# Mutating an antibody Fv against a DUF503 protein

The target is a DUF503 domain-containing protein from Planctomycetota.

Target sequence (residues cited without a prefix): MLKVGILQLHIEIPWAESLKDKRSVIKSIKDKTRRRFNVSISEFDNLDVPNGASLAIVMAGTDAKYILGALDKFRETMREWPEANLIDHQVEIL

Starting Fv (heavy chain H: and light chain L:, each numbered sequentially): VH: QVQLQQSGPRLVRPSQTLSLTCAISGDSIDASGTSWSWIRQSPSRGLEWLGRTVVSVPWLDDYAVSVKSRITVNPDTSRNQFTLQLNSVTPEDTALYYCARGEKSRSSADYTFDYWGQGTLVTVSS VL: QSALTQPASVSGSPGQSITISCTGTSSDVGSKGFVSWYQQHPDKAPKVLLYEVSKRPSGVSSRFSGSKSGNTASLTISGLQAEDQADYHCSSRRGPNGYVFGGGTKLTVL

Predicted starting complex, target first:
């Protein structure tokens, strides 16, 4: 049976003053995430905000516990991420 | 009270690997919001950050471009310590080597080096 | 990768104030990234004095203060004391590529 996990992350980049500064951080997050996790990742809101971003992380599979564990593991990496702070998150399994 | 205690050889031959160890007391090496760095100091270049490990999330490890091809920083949680390995050393790697804890700041979202080891002077010569 | 620029030495008499500069670029000191300052006595490891330009860790005297304007950060030591004689280093994040330090400033208390 198909299961889809959706993790929304809201982050701040308190030092960023321009969209160029933000793009550098967001590119690093996307690139490192894609190398380590089998997920889709994109920015879905606050595109015009230079010091904040809203990211969607999506995983498809058949095992809801595995999907939740993987998304939770990814969320915990954001606590350690240099140059960005995790502000809030929402998780959902469909 | 957090303390970082360094150990390792003080003389290394060119082309060999420099290995140093930093043992931590008063904190856990995998504590949330911390990173663990190696920083070296020489009269000609001053302080130079070499690299770090983020123990709970090792793919966030990072290294200075100048040494990235030659360096590894390895945590050992069972001994609460981390090591520097710098391969293929030359006399230009002669320096006083420090380990340091990085503490992540909420407002800058980055690490400040708040505790340092005592330093190890390493000489690279034949 | 170039170091941040600091004067090689400064001096002052007890009780005076002195200022040490740290000049970088728009990509390090001049960005909204944060500058730290470290004090290093002879044969000792550095000790953090300031972070985020002007914030003092617990236990650091209020005689140490910091500021930043453009691409230059400043450390000011007021009420200079003999034990302030040391080397002083600034540091900054340089984008996502790690940390850069200044060349260091030797403070002599006359």
């Amino acid at each position: 049976m198909l299961k889809v996990g959706i993790l929304q992350l809201h982050i701040e980049i308190p030092w960023a003053e321009s969209l160029k500064d933000k793009r550098s951080v967001i590119k690093s997050i996307k690139d490192k995430t894609r190398r380590r996790f089998n997920v889709s990742i994109s920015e879905f809101d606050n595109l015009d905000v230079p010091n904040g971003a809203s990211l969607a992380i999506v995983m498809a599979g058949t095992d809801a516990k595995y999907i939740l564990g993987a998304l939770d593991k990814f969320r915990e990496t954001m606590r350690e991420w240099p140059e960005a702070n995790l502000i809030d998150h929402q998780v959902e399994i469909l | 009270q957090v303390q970082l205690q360094q150990s390792g050889p003080r003389l290394v031959r060119p082309s060999q690997t420099l290995s140093l160890t930093c043992a931590i007391s008063g904190d856990s090496i995998d504590a949330s919001g911390t990173s663990w760095s190696w920083i070296r100091q020489s009269p000609s270049r001053g302080l130079e950050w070499l690299g770090r490990t983020v123990v709970s999330v090792p793919w966030l490890d990072d290294y200075a471009v100048s040494v990235k091809s030659r360096i590894t920083v390895n945590p050992d949680t069972s001994r609460n310590q981390f090591t520097l390995q710098l391969n293929s050393v030359t006399p230009e790697d002669t320096a006083l080597y420090y380990c340091a804890r990085g503490e992540k700041s909420r407002s800058s979202a980055d690490y400040t080096f708040d505790y340092w080891g005592q330093g190890t002077l390493v000489t690279v010569s034949s | 990768q170039s170091a941040l620029t600091q004067p090689a030495s400064v001096s002052g008499s007890p009780g005076q104030s002195i200022t040490i500069s740290c000049t970088g670029t728009s990509s390090d000191v001049g960005s909204k990234g944060f500058v730290s300052w470290y004090q290093q006595h002879p044969d000792k490891a550095p000790k953090v004095l300031l972070y985020e330009v002007s914030k003092r860790p617990s236990g650091v005297s209020s005689r140490f203060s910091g500021s930043k304007s453009g691409n230059t950060a400043s450390l000011t030591i007021s009420g200079l004391q003999a034990e302030d004689q040391a080397d002083y280093h600034c540091s900054s994040r340089r984008g996502p590529n790690g940390y850069v330090f200044g060349g260091g400033t030797k403070l002599t208390v006359l």

All structures and outcomes here are computed predictions rather than laboratory measurements.

## Trial 1: H:R106→K

H:R106→K, in CDR-H3, is predicted to be tolerated, with no clear change. Both arginine and lysine hydrogen-bond to N85 through their backbone, which probably explains why the side chains can be exchanged. Elsewhere, H:S32 loses its hydrogen bond to R79. The starting design is retained.

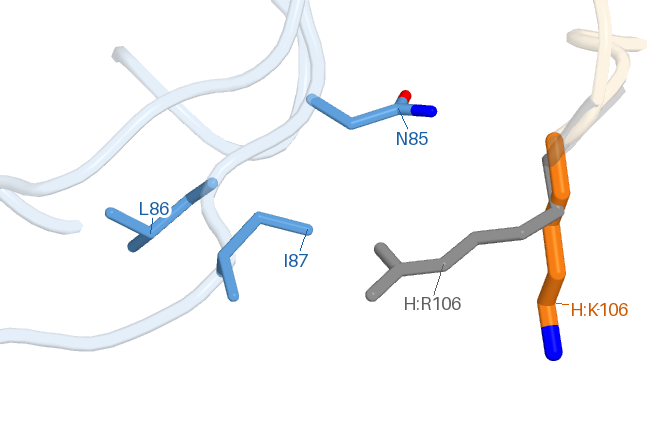
H:R106→K beside N85, L86 and I87, with the old side chain gray, the new one orange and target residues blue. The close-ups each come from a single predicted structure, whose polar contacts are dashed; the text follows the consensus of the predictions, so the two can differ.

## Trial 2: H:K104→R / L:K32→R

H:K104→R / L:K32→R is expected to hurt. In CDR-H3, H:K104 hydrogen-bonds to the backbone of R79, W81 and A84, while L:K32 in CDR-L1 rests against W15 and E17. The variant cannot be placed reliably on the target. Arginine's broad, flat tip may fit poorly among carbonyls that suit lysine, but either mutation could be responsible.

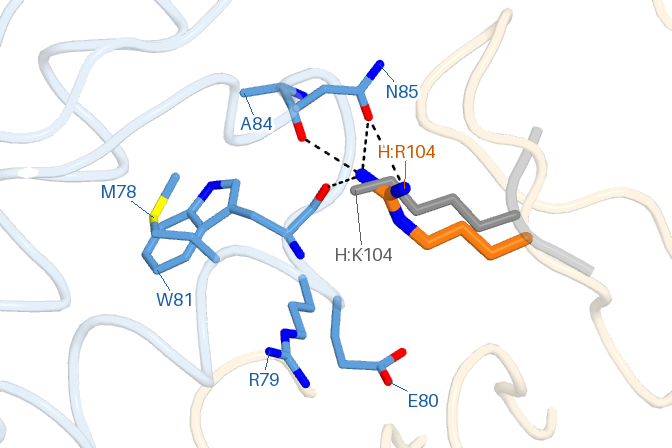
H:K104→R with R79, W81, A84 and their neighbors.

## Trial 3: H:T34→P

H:T34→P, in CDR-H1, scores below the starting design. The threonine only grazes E80, and the variant's binding position is uncertain, so contacts do not explain the loss. Proline restricts the backbone and might disturb neighboring H:S32 and H:G33, which hydrogen-bond to E80.

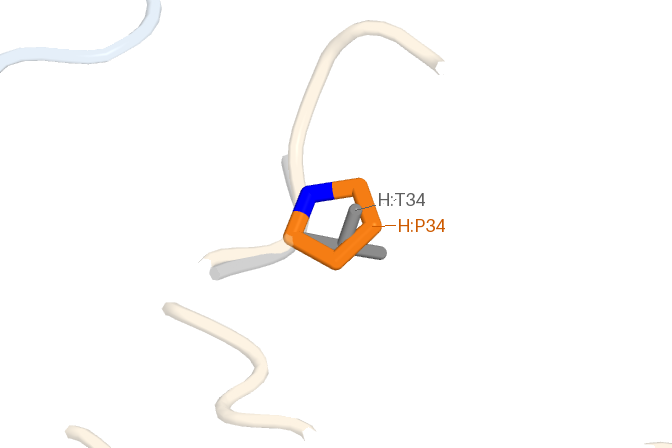
H:T34→P, with no target residue near enough to draw.

## Trial 4: H:R106→S / L:K32→H

H:R106→S / L:K32→H is predicted to diminish binding. No dependable complex emerges. Serine could in principle keep the backbone bond to N85, while histidine may not reproduce lysine's fit against W15 and E17. Both mutations also remove positive charge, and their effects cannot be separated.

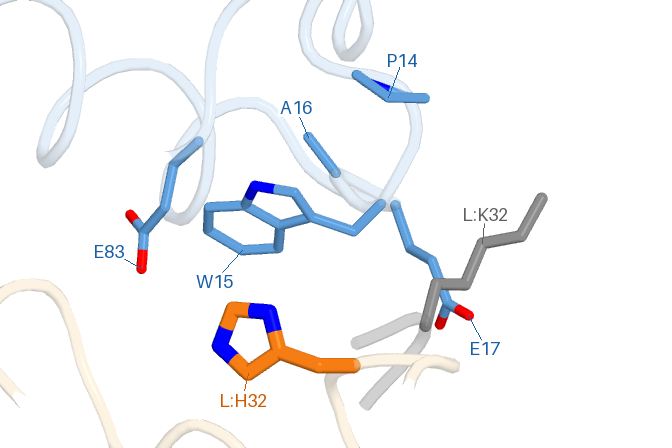
L:K32→H near W15 and E17, with the variant overlaid on the earlier design's pose.

## Trial 5: H:Y111→N

H:Y111→N, in CDR-H3, is predicted to be severely damaging. The tyrosine lies against P82 and hydrogen-bonds to the E80 backbone, whereas the variant has no trustworthy placement. Aromatic rings pack well against proline, and asparagine probably lacks both the surface and the reach to substitute.

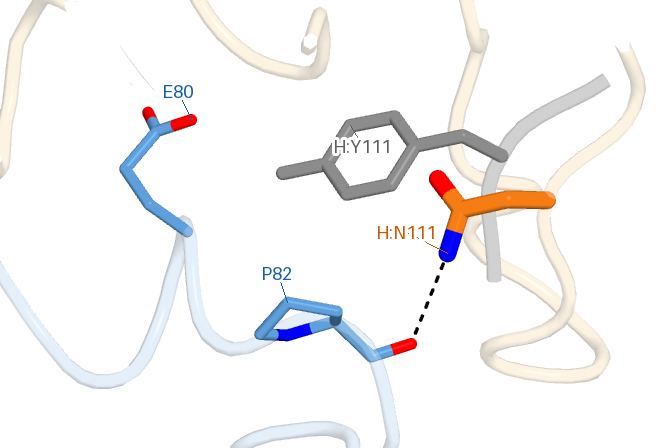
H:Y111→N beside E80 and P82.

## Trial 6: L:S31→K

L:S31→K, in CDR-L1, is predicted to boost binding. Serine makes no consistent contact, but lysine lies against W15 and forms a salt bridge with D21. Both parts of the side chain appear useful: the hydrocarbon stem covers the tryptophan, and the charged tip meets the carboxylate. This variant becomes the best design so far.

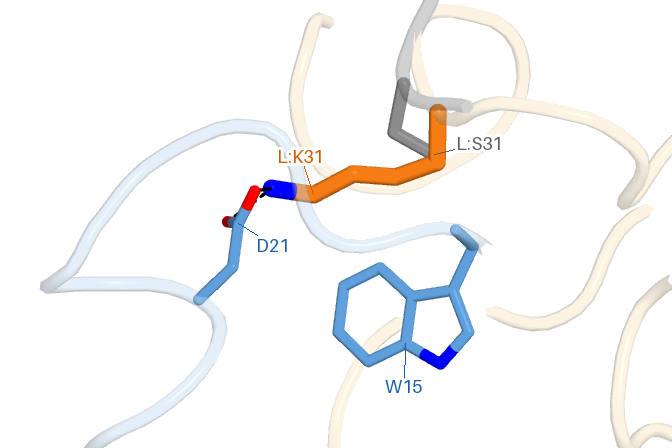
L:S31→K with W15 and D21.

## Trial 7: H:R52→F / H:L60→I / H:S107→R

H:R52→F / H:L60→I / H:S107→R scores below the best design so far. In CDR-H2, H:F52 meets P82 more fully than arginine does. H:I60 keeps leucine's contacts with E80 and W81, trades P82 for T77, and bonds through its backbone to the target's K32, which also gains a salt bridge with H:D62. H:R107, like the serine it replaces in CDR-H3, merely brushes P14. These apparent gains leave the decline unexplained.

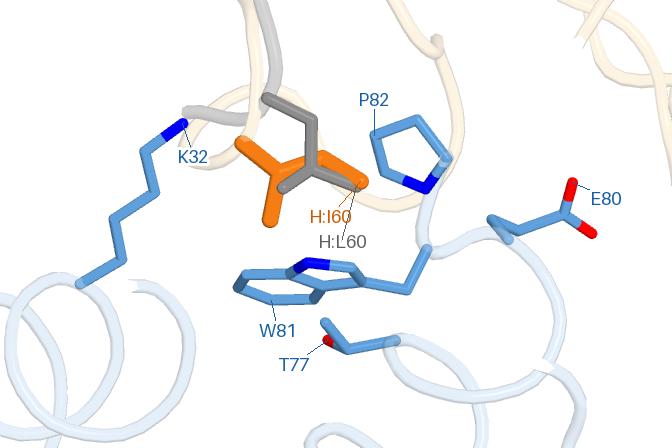
H:L60→I among the target's K32, T77, E80, W81 and P82.

## Trial 8: H:L60→F / L:K31→Y

H:L60→F / L:K31→Y is computed to be strongly unfavorable. H:F60 keeps W81 and P82 but exchanges E80 for the target's K32. L:Y31 touches and hydrogen-bonds to D21, giving up the salt bridge and the W15 contact.

Elsewhere, H:V54 loses its contact with E80 as H:S56 gains one, H:K104 trades its bond to R79 for one to N85, and H:Y111 loses its bond to E80. The missing charge and a shift around the bulkier phenylalanine may both contribute.

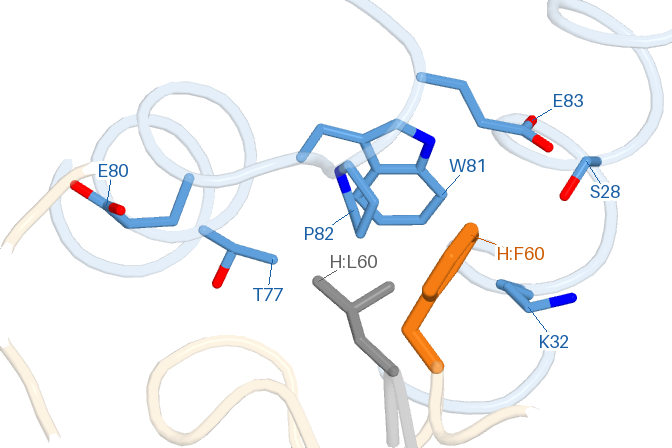
H:L60→F with target residues including K32, E80, W81 and P82.

## Trial 9: H:S108→F

H:S108→F, in CDR-H3, is expected to hurt badly. Serine sits at the fringe of P14 and W15, and the phenylalanine variant yields no reliable complex. A light contact need not mean spare room: the ring may crowd the target or reshape the loop.

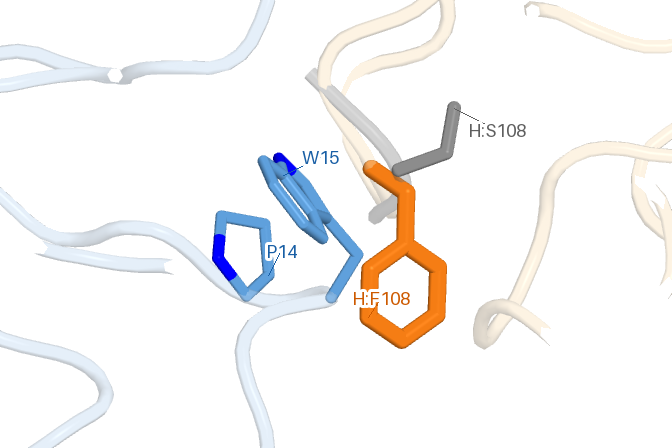
H:S108→F near P14 and W15, with the variant superimposed on the earlier design's pose.

## Trial 10: H:K104→Q / H:Y111→D

H:K104→Q / H:Y111→D scores far below the best design so far. The new contacts cannot be assigned with confidence. Glutamine removes the charge facing the backbone of R79, W81 and A84, while aspartate replaces the ring against P82 with an acid that E80 may repel. Losing tyrosine is already costly in trial 5, so glutamine's share is unknown.

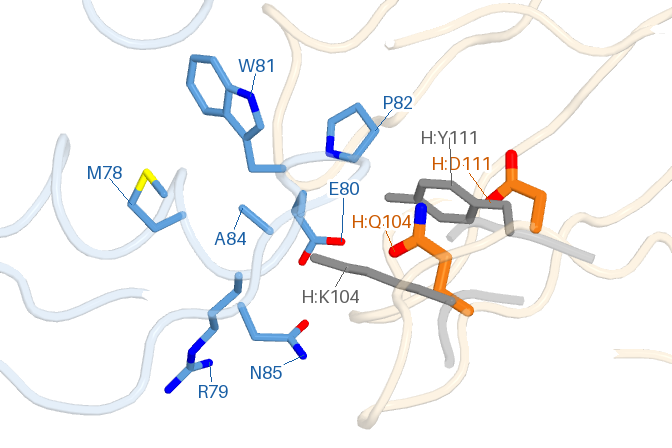
H:K104→Q / H:Y111→D near R79, E80, W81, P82 and A84, overlaid on the earlier design's pose.

## Trial 11: H:K104→M / L:F34→T

H:K104→M / L:F34→T is predicted to diminish binding sharply. The modelled arrangement is uncertain, but chemistry suggests two possible causes. Methionine approaches lysine's length yet cannot donate its hydrogen bonds to the target backbone. In CDR-L1, threonine removes the aromatic surface that L:F34 presents to W15.

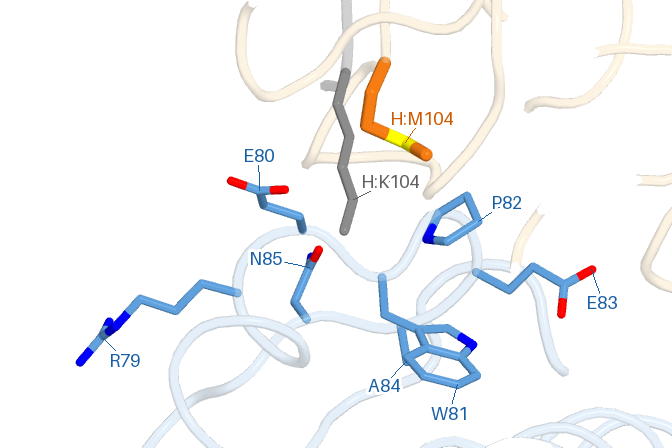
H:K104→M beside the target stretch from R79 to N85.

## Trial 12: H:V57→I / L:V53→D

H:V57→I / L:V53→D is predicted to be highly damaging. H:V57 in CDR-H2 nestles against T77 and E80, while L:V53 in CDR-L2 has no persistent target contact. Isoleucine might crowd the target helix, or aspartate might unsettle the light chain. Without a credible structure for the variant, neither explanation can be preferred.

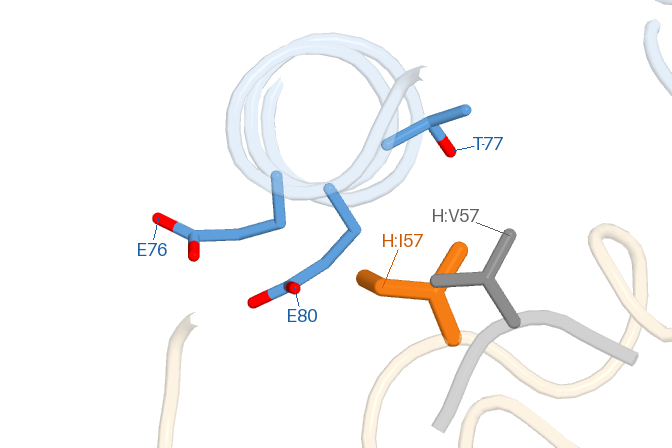
H:V57→I with E76, T77 and E80.

## Trial 13: H:T34→K / H:V54→K / H:S107→M

H:T34→K / H:V54→K / H:S107→M is computed to be unfavorable. H:K34, like threonine, only skims E80. H:K54 in CDR-H2 replaces valine's packing against E80 with a bond to its backbone, and H:M107 adds just a faint W15 contact to that with P14. Meanwhile, H:L60 leaves E80 and H:K104 loses its bond to R79. Neither new lysine forms a salt bridge, so the added charges may not repay the lost packing.

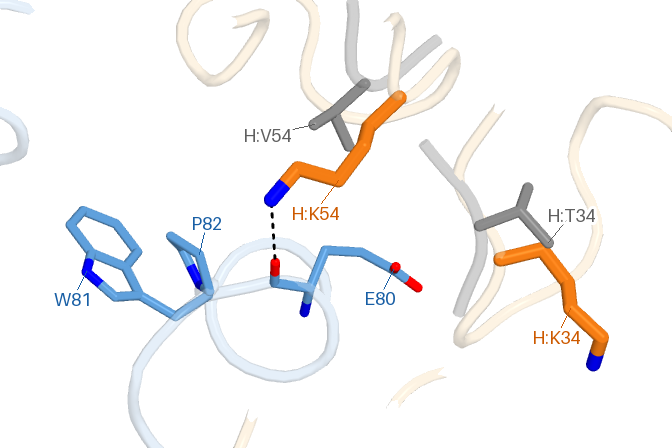
H:V54→K / H:T34→K near E80, W81 and P82.

## Trial 14: H:A31→S / H:P58→F / L:N97→S

H:A31→S / H:P58→F / L:N97→S is predicted to be advantageous. None of the replaced residues contacts the target consistently. Now H:F58 in CDR-H2 lies against R36, F37 and T77, a patch whose aromatic and aliphatic surfaces plausibly suit a ring. L:S97 in CDR-L3 hydrogen-bonds to E83 through both backbone and side chain, and H:S31 in CDR-H1 grazes E80.

The rest of CDR-H2 adjusts. H:R52 settles against P82, and H:S56 meets E80 and bonds to the E76 backbone, while H:V57 releases T77 and E80 and H:W59 leaves R36. No single mutation can be credited, and all three are carried forward.

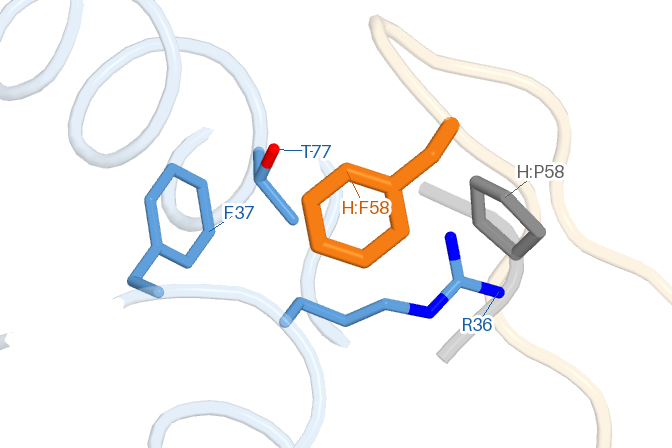
H:P58→F with R36, F37 and T77, the old binder overlaid on the new pose.

## Trial 15: H:V55→Y / H:S56→A

H:V55→Y / H:S56→A, both in CDR-H2, scores above the best design so far. H:Y55 lightly touches E80, where valine has no stable contact. H:A56 gives up serine's bond to E76, stays against E80, and engages T77 through packing and a backbone hydrogen bond. H:V57 gains contact with E76 as H:L60 loses T77. The smaller residue may seat the loop better on the helix, although tyrosine could also contribute. Both mutations are kept.

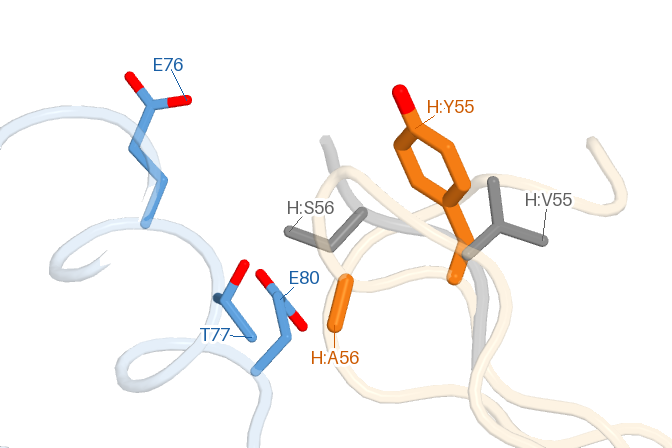
H:S56→A / H:V55→Y beside E76, T77 and E80.

## The final design and what the target favors

The best design overall carries H:A31→S / H:V55→Y / H:S56→A / H:P58→F / L:S31→K / L:N97→S. It scores far above the start, and its interface is modelled with confidence.

Final sequence: VH: QVQLQQSGPRLVRPSQTLSLTCAISGDSIDSSGTSWSWIRQSPSRGLEWLGRTVYAVFWLDDYAVSVKSRITVNPDTSRNQFTLQLNSVTPEDTALYYCARGEKSRSSADYTFDYWGQGTLVTVSS VL: QSALTQPASVSGSPGQSITISCTGTSSDVGKKGFVSWYQQHPDKAPKVLLYEVSKRPSGVSSRFSGSKSGNTASLTISGLQAEDQADYHCSSRRGPSGYVFGGGTKLTVL

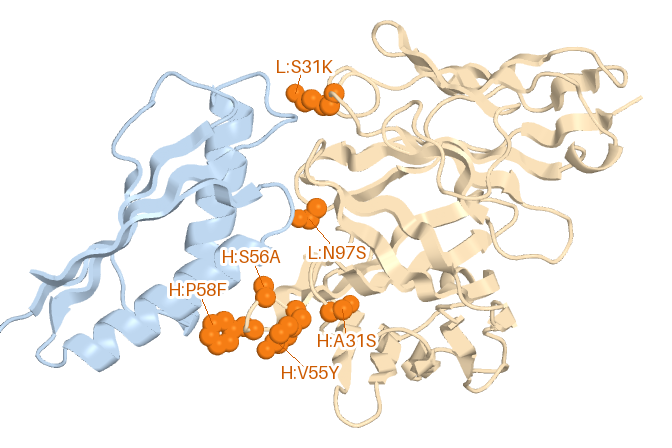
The whole final complex, with the target pale blue, the binder pale orange and side chains that differ from the start as orange spheres.

The predictions favor a CDR-H3 that grips the target from W81 to L86. H:Y111 supplies a ring against P82, while H:K104, H:R106 and H:A109 form hydrogen bonds with the target backbone. Lysine is tolerated in place of H:R106. Keeping H:K104 looks prudent, although it is only ever replaced alongside other mutations.

Around this core, the clearest gain is a long, positive side chain at L:31 that reaches D21, with aromatic L:F34 covering nearby W15. Combined mutations also support a ring at H:58 against R36 and F37, a small residue at H:56 against T77, and serine at L:97 beside E83. In the final model, H:S32 and H:G33 hydrogen-bond to E80, and H:L60, H:D61 and H:D62 engage the target's K32.

The predictions disfavor proline at H:34, a bulky ring at H:108 and short polar replacements for H:Y111. They also give no support to adding lysines near E80 simply because it is acidic. Added charge appears to pay when it reaches a partner, as L:K31 does.